The target is a FixJ family two-component response regulator from Sphingomonas: MGPRKQNLPHLLLIEDDASVRRGLQLLLQGKGYQVHSFASAAMALVDPASVETSHVVVGYSMPDCDGVQALRTLLARGWHGVAVLITAFFSDALQAEAIAAGFAAVLPKPFRDDSLLEELASAVPIDAESEAQVAEIS

The starting binder is an antibody Fv: VH: QITLKESGPTLVKPTQTLTLTCTFSGFEKDTGLNLDSWIRQPPGKALEWLASIDDENEEDYNPSLKSRLTVTKDTSKNQVVLTMTNMDPVDTATYYCARLKYLSLEYWGQGTLVTVSS VL: DIQMTQSPSSLSTSVGDRVTITCRASQDSSLFYAWYQQKPGKAPKLLIYDTTKLQSGVASRFSGSGSGTDFTFTISSLQPEDVATYFCQQYSLSGSTFGQGTKLEIK

Predicted complex (target, then binder):
């Protein structure tokens, strides 16, 4: 897929480190994502385009809320898709918390580009039709 | 028609400050992150990256020249400006602006030769 | 700081020959690699981006390959209009660097 195809997946990127955010945005847009990039969860969460994305990459450590809480807020607002958490401070406890919150993976920084791209490509998004069916039965 | 055009003085004296402006036209407004760069090339020599700035105004500088460089971006005017202090005859070069899209410097200006001499 | 070591520095060969130019990065931490052609008095022209991808409008005789720290640029059959200087480039979080260039001439 060339970099100019119009039907590219939309990805929400939330990362407060400017160098990491720039590098990830350049990587992801070069690999075919339409990236919506934010330095903070607060700015991402007020943008209406954020709930329209199919992928999220979010940093854990941010000034106002952590990346796990950011995903919980997105989910509460109707977002569904593939979410990956990136963190400088990996632990088994954080991984368990993030998986329980709905992240497909937790990647410790520094991570290889192919590891991130593999996780984004391999997970199965939640089907909105199936959620509506379950709610109707309940 | 996409264009990048460098403008500024072509002759400066040693110790003076050089200011170059790159003007962009023909680009669509709503696409991904642009990373705009200044690159120079002394006559007959290799390309040397000087500085970059993105649409979020995050700057990055060649560490060997960082104390002499400032890059700014005015998105409303479609301009990126390079300032380089304390010019010396060894800084004589063709100065290019370029824009990174899709993992490469796809768009280049024609370049402007800046000569530093008394 | 990632240095790019390009070889050879110059090359003289015949029309129709296969040309190979290499670059080695000092570290395996770059985000992007590219190859440019530059003719005298002109700005560089992008030929290959993201290591292997051919830029739109560029002849199919040009190709790029490589991984890790070792990268190769190839002209499958040299044409007279390919006389130029060729540069590799990397981009990383610490900025960008170019190879020293390879001046390509026809015998």
């Amino acid at each position: 897929m060339g970099p100019r195809k119009q039907n590219l997946p939309h990805l929400l990127l939330i990362e407060d480190d400017a160098s990491v955010r720039r590098g990830l945005q350049l990587l992801l847009q070069g690999k075919g994502y339409q990236v919506h990039s934010f330095a903070s969860a607060a700015m991402a969460l007020v943008d209406p385009a954020s709930v329209e994305t199919s992928h999220v990459v979010v940093g854990y450590s941010m000034p106002d809320c952590d990346g796990v809480q950011a995903l919980r807020t997105l989910l509460a607002r109707g977002w569904h898709g593939v979410a990956v958490l990136i963190t400088a401070f990996f632990s088994d406890a954080l991984q368990a918390e993030a998986i329980a919150a709905g992240f497909a993976a937790v990647l410790p920084k520094p991570f290889r580009d192919d590891s991130l791209l593999e996780e984004l490509a391999s997970a199965v998004p939640i089907d909105a039709e199936s959620e509506a069916q379950v709610a109707e039965i309940s | 028609q996409i264009t990048l055009k460098e403008s500024g003085p072509t002759l400066v004296k040693p110790t003076q400050t050089l200011t170059l402006t790159c003007t962009f036209s023909g680009f669509e407004k709503d696409t991904g992150l642009n990373l705009d760069s200044w690159i120079r090339q002394p006559p007959g020599k290799a390309l040397e990256w000087l500085a970059s700035i993105d649409d979020e105004n995050e700057e990055d500088y060649n560490p060997s020249l960082k104390s002499r460089l400032t890059v700014t971006k005015d998105t409303s005017k479609n301009q990126v400006v390079l300032t380089m202090t304390n010019m010396d005859p060894v800084d004589t070069a063709t100065y290019y602006c370029a824009r990174l899209k899709y993992l490469s410097l796809e768009y280049w200006g024609q370049g402007t030769l800046v000569t530093v001499s008394s | 700081d990632i240095q790019m070591t390009q070889s050879p520095s110059s090359l003289s060969t015949s029309v129709g020959d296969r040309v190979t130019i290499t670059c080695r990065a000092s570290q395996d931490s770059s985000l992007f690699y590219a190859w440019y052609q530059q003719k005298p008095g002109k700005a560089p022209k992008l030929l290959i981006y993201d290591t292997t991808k051919l830029q739109s409008g560029v002849a199919s005789r040009f190709s790029g390959s490589g991984s890790g720290t070792d990268f190769t640029f190839t002209i499958s059959s040299l044409q007279p209009e390919d006389v130029a200087t060729y540069f590799c480039q990397q981009y990383s979080l610490s900025g960008s660097t170019f190879g020293q260039g390879t001046k390509l001439e026809i015998k």

The site centres on a helical stretch of the target from Ala18 to Lys31. It presents the basic side chains of Arg21, Arg22 and Lys31, the amides of Gln25 and Gln29, and a nonpolar patch around Leu26 with Gly23 and Gly30 to either side. In the starting design, heavy-chain Asp54 and Asp60 form salt bridges with target Arg22, heavy-chain Glu56 pairs with target Arg21, and light-chain Asp50 with target Lys31. Heavy-chain Leu33 and Leu100 join light-chain Tyr91 in covering target Leu26.

All structures and outcomes here are computed rather than measured, with each swap judged by how it changes the predicted interface. Residues are numbered sequentially along each chain, without an antibody numbering scheme. Each mutant is built on and compared with the reference, meaning the best design so far.

Under heavy-chain E58L, the interface with the target is predicted to become stronger. Glu58, in CDR-H2, rests against target Ala18 and shares a backbone hydrogen bond with target Arg22. Leucine keeps these contacts and also packs against Arg22. Elsewhere, heavy-chain Leu33 reaches the same arginine, and light-chain Asp28 gains a salt bridge with target Arg112. With nearby aspartates already answering the charge of Arg22, a nonpolar neighbour for its aliphatic stem may be worth more than another acid. This mutant becomes the reference.

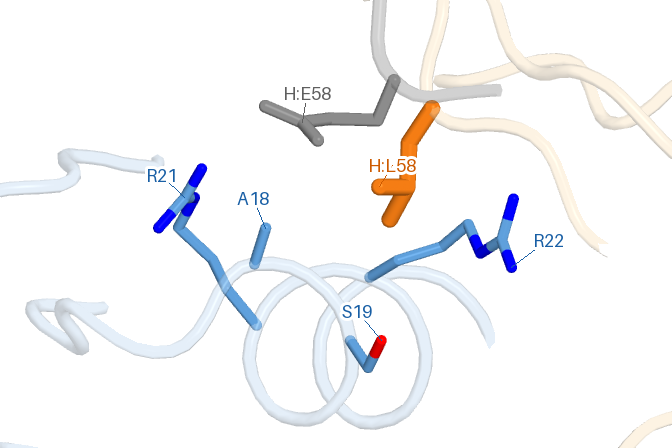
Heavy-chain E58L beside target Ala18, Ser19, Arg21 and Arg22, with the old side chain in gray, the new one in orange and target residues in blue. Only one of the repeated predictions is pictured each time, with dashes for its possible hydrogen bonds; some don't hold up in repeat predictions, and the text doesn't count them.

With light-chain S92G, the binder may well bind the target much as before, according to the prediction. Neither serine nor glycine at this CDR-L3 position keeps up a contact with the target. Light-chain Asp28 loses its salt bridge with target Arg112 and light-chain Tyr91 its packing against target Leu26, at no evident overall cost. The swap is not kept.

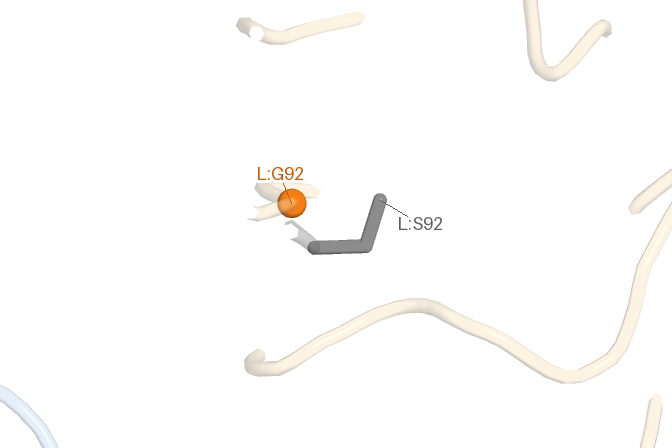
Light-chain S92G, with no target residue near enough to be drawn.

One would expect the light-chain Y49F mutant, compared with the reference, to bind the target more weakly. The swap removes only a hydroxyl from a framework residue, and neither ring is in steady contact with the target. The contacts do not explain the loss, and Tyr49 stays.

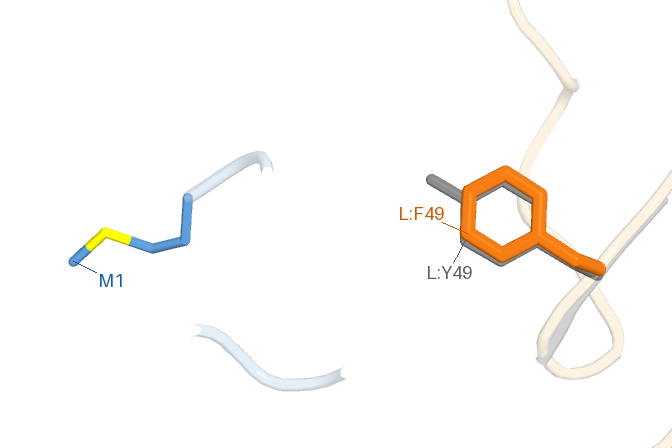
Light-chain Y49F with target Met1.

As a result of heavy-chain L35D/L103E, predicted affinity decreases sharply. In the reference, Leu35 in CDR-H1 lies against target Arg22 and Leu26, and Leu103 in CDR-H3 against target Gly30 and Lys31. The mutant cannot be placed reliably on the target, so its contacts are unknown. Acids might seem suited to arginine and lysine neighbours, but these leucines probably supply close nonpolar packing where a carboxylate would be costly to strip of water. The loss cannot be assigned to either swap alone, and both are dropped.

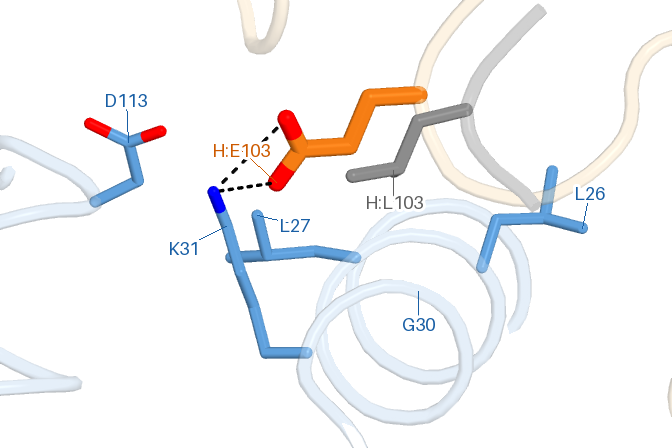
Heavy-chain L103E with target Leu26, Leu27, Gly30, Lys31 and Asp113.

Modelled binding to the target under light-chain Y49W/Q55V is severely impaired. The tryptophan at framework position 49 only grazes target Gly30 and Lys31, while position 55 in CDR-L2 has no lasting contact before or after. Heavy-chain Leu103 gives up target Lys31 and picks up target Leu26, which suggests that the larger ring may nudge CDR-H3 aside. Taken with Y49F, this fits a preference for tyrosine at position 49, although Q55V may share the blame. The reference is unchanged.

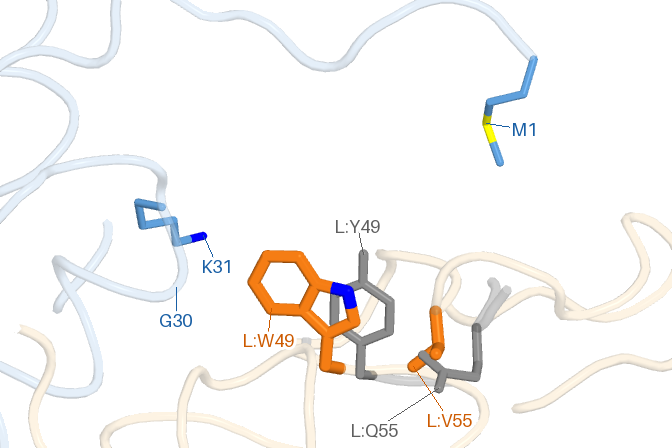
Light-chain Y49W/Q55V with target Met1, Gly30 and Lys31.

Under heavy-chain T31D/D36L, the interface is expected to become stronger. Both positions lie in CDR-H1. Thr31 has no regular partner on the target, whereas Asp31 makes a backbone hydrogen bond with target Gln25. Position 36 stays out of contact as either residue, though replacing a charge with leucine could improve packing at the base of the loop. Either swap may be responsible, and both pass into the new reference.

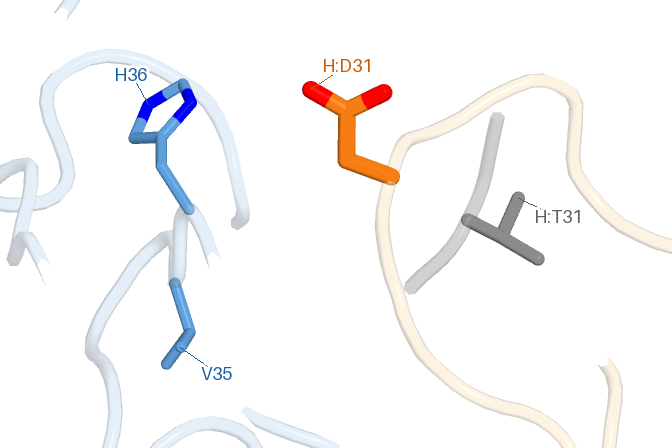
Heavy-chain T31D with target Val35 and His36, the old binder laid onto the new pose.

With heavy-chain L35K, the binder may well bind the target far less avidly, going by the prediction. Leu35 packs against target Arg22 in the reference, and the lysine mutant yields no trustworthy bound arrangement. Repulsion from the arginine is plausible. However, the mutant carrying aspartate here also fares badly, so the simpler inference is that this position needs a nonpolar side chain. Leu35 is retained.

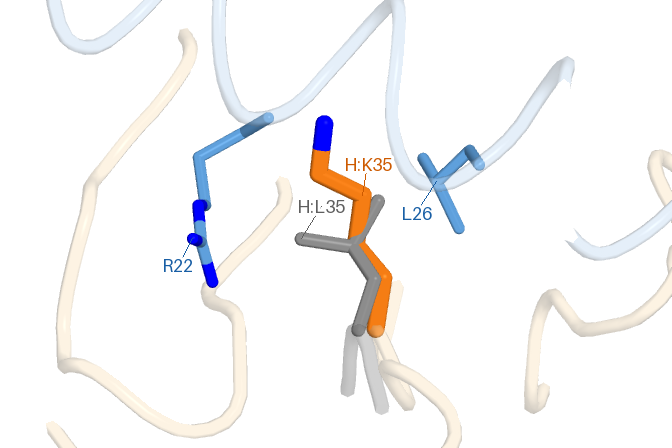
Heavy-chain L35K with target Arg22 and Leu26.

One would expect the heavy-chain Y102G mutant to bind the target much more weakly than the reference. Tyr102 in CDR-H3 only brushes target Gln29 and Gly30 in the reference, yet with glycine no dependable complex emerges. Such light contacts do not account for so large a loss. The ring may help shape the loop, or glycine may leave it too flexible. The swap is discarded.

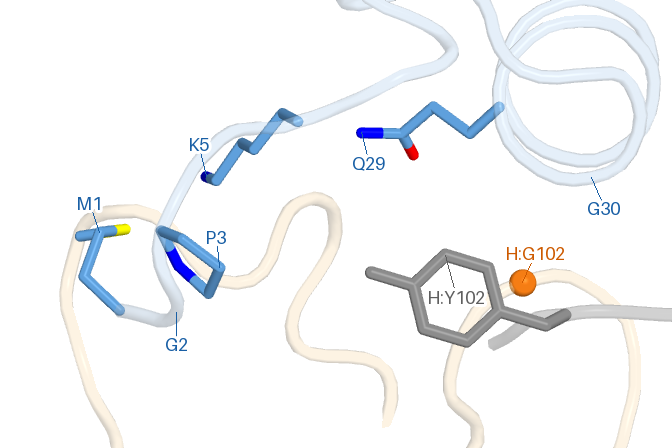
Heavy-chain Y102G with target Met1, Gly2, Pro3, Lys5, Gln29 and Gly30.

As a result of heavy-chain E106S, computed affinity decreases steeply. Glu106 in CDR-H3 pairs with target Arg4 in the starting design, but it has no persistent target contact in the current reference, and serine makes none either. The changes lie elsewhere. Heavy-chain Leu103 leaves target Gly30, light-chain Asp28 loses target Arg112, and light-chain Lys53 moves away from the like charge of target Lys31. New packing appears between heavy-chain Leu58 and target Ser19, light-chain Leu31 and target Leu27, and light-chain Phe32 and target Gly30. This looks like a shift of the whole Fv, so the glutamate may help set how the binder sits. Glu106 stays.

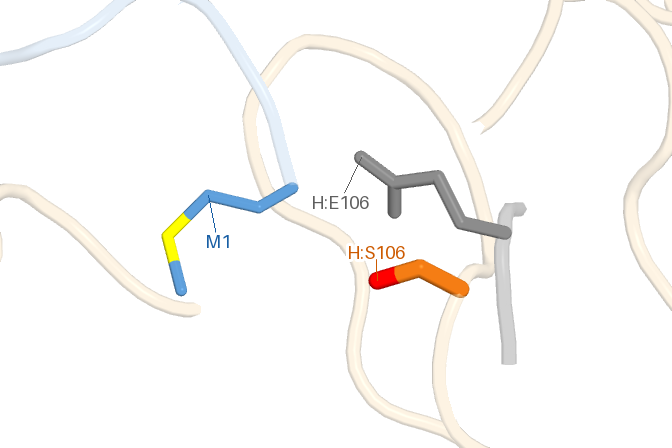
Heavy-chain E106S with target Met1.

Predicted binding to the target under heavy-chain S104G is improved. This CDR-H3 position does not engage the target as serine or as glycine, so the contacts offer no explanation. Glycine allows backbone angles that are difficult for serine, which might ease the turn next to heavy-chain Leu103. This mutant becomes the reference.

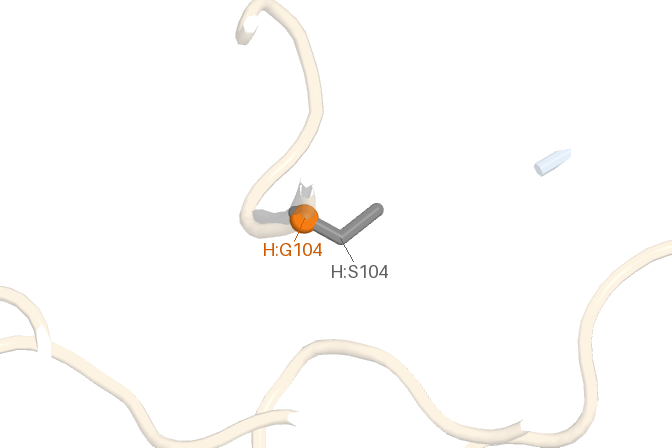
Heavy-chain S104G, with no target residue close enough to show.

Under heavy-chain G32N, the modelled interface becomes neither clearly stronger nor weaker. Gly32 in CDR-H1 just skims target Gln29, and asparagine packs against it more fully. The added contact brings no clear benefit, perhaps because a polar side chain here gives up about as much with water as it gains with the target. The reference keeps glycine.

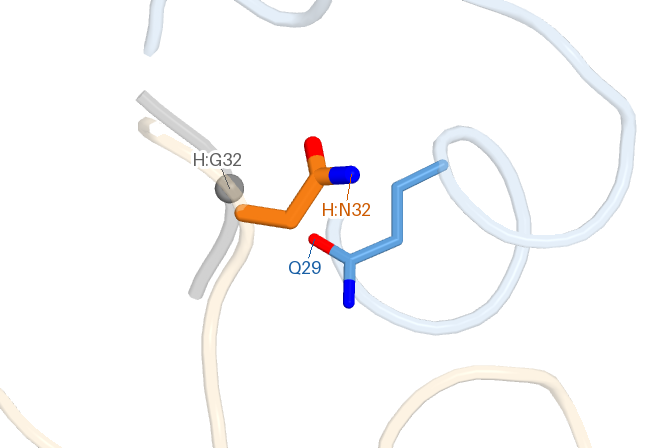
Heavy-chain G32N with target Gln29.

With heavy-chain D60Y, the binder is predicted to bind the target far less avidly. Asp60 in CDR-H2 forms a salt bridge with target Arg22, whereas tyrosine merely lies against it. The arginine also loses its packing with heavy-chain Leu35 and its backbone hydrogen bond with heavy-chain Leu58. The small acid probably both balances the charge and holds Arg22 in place for its other partners, which a bulky neutral ring would do poorly. Asp60 remains.

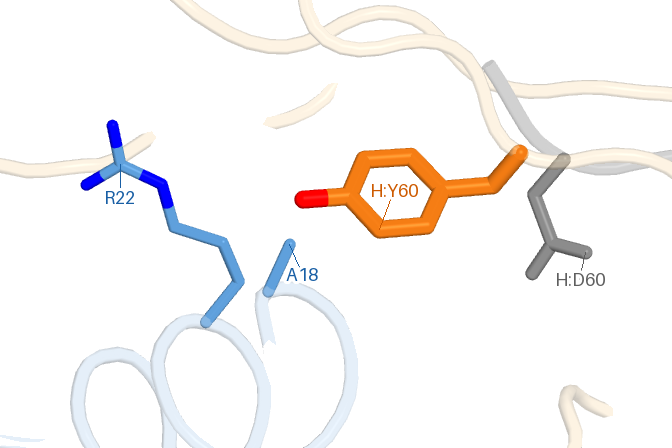
Heavy-chain D60Y with target Ala18 and Arg22.

One would expect the heavy-chain G32D mutant to bind the target about as tightly as the reference. Where glycine hardly reaches target Gln29, aspartate packs against it and adds a salt bridge with target Lys5. Heavy-chain Tyr102 also settles against target Gln29. As with asparagine, the cost of shedding water or losing glycine's backbone freedom may offset the new contacts. The swap is not carried forward.

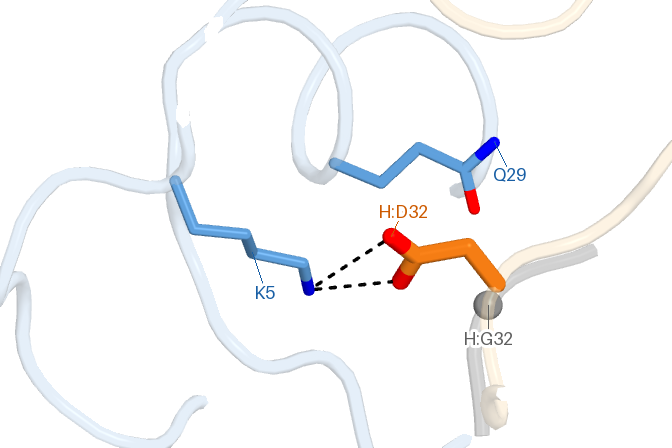
Heavy-chain G32D with target Lys5 and Gln29.

After heavy-chain D31S, predicted affinity holds. In this reference Asp31 makes only glancing contact with target Gln25, and serine is similarly light on target Gln25 and Val35. The negative charge therefore seems dispensable. This hints that D36L may matter in the earlier double swap, although no mutant tests it alone. The reference keeps Asp31.

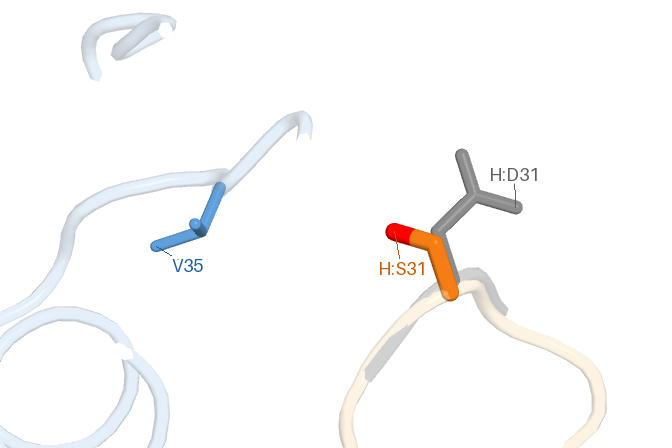
Heavy-chain D31S with target Val35.

The best design overall carries heavy-chain T31D/D36L/E58L/S104G, has a confidently modelled interface and is predicted to bind far better than the start: VH: QITLKESGPTLVKPTQTLTLTCTFSGFEKDDGLNLLSWIRQPPGKALEWLASIDDENLEDYNPSLKSRLTVTKDTSKNQVVLTMTNMDPVDTATYYCARLKYLGLEYWGQGTLVTVSS VL: DIQMTQSPSSLSTSVGDRVTITCRASQDSSLFYAWYQQKPGKAPKLLIYDTTKLQSGVASRFSGSGSGTDFTFTISSLQPEDVATYFCQQYSLSGSTFGQGTKLEIK

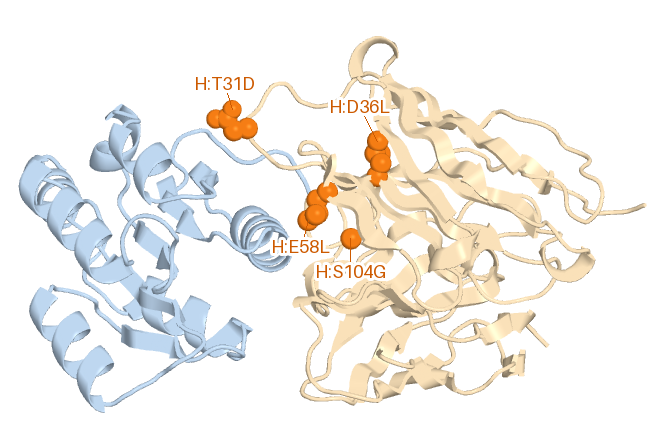
The whole final complex, with the target in pale blue, the binder in pale orange and the side chains that differ from the start as orange spheres.

The predictions favor a binder that surrounds target Arg22 with both acids and nonpolar packing: aspartates at heavy-chain 54 and 60, and leucines at heavy-chain 33, 35 and 58. Further along the helix, the best design covers target Leu26 with heavy-chain Leu33 and Leu100 and light-chain Tyr91, and lays heavy-chain Leu103 over target Gly30 and Lys31. Backbone hydrogen bonds link heavy-chain Leu33 and Lys101 to target Gln29. Acids meet the other basic residues, with heavy-chain Glu56 at target Arg21, light-chain Asp50 at target Lys31 and light-chain Asp28 at target Arg112.

The predictions also favor heavy-chain Tyr102, Gly104 and Glu106 and light-chain Tyr49, which touch the target little or not at all and may instead support the binding loops. They argue against a charge at heavy-chain 35, against acids at heavy-chain 35 and 103 together, and against trading the heavy-chain Asp60 salt bridge for aromatic bulk. Heavy-chain 31 and 32 tolerate the small polar residues tried, but extra contacts at position 32 bring no predicted gain in affinity.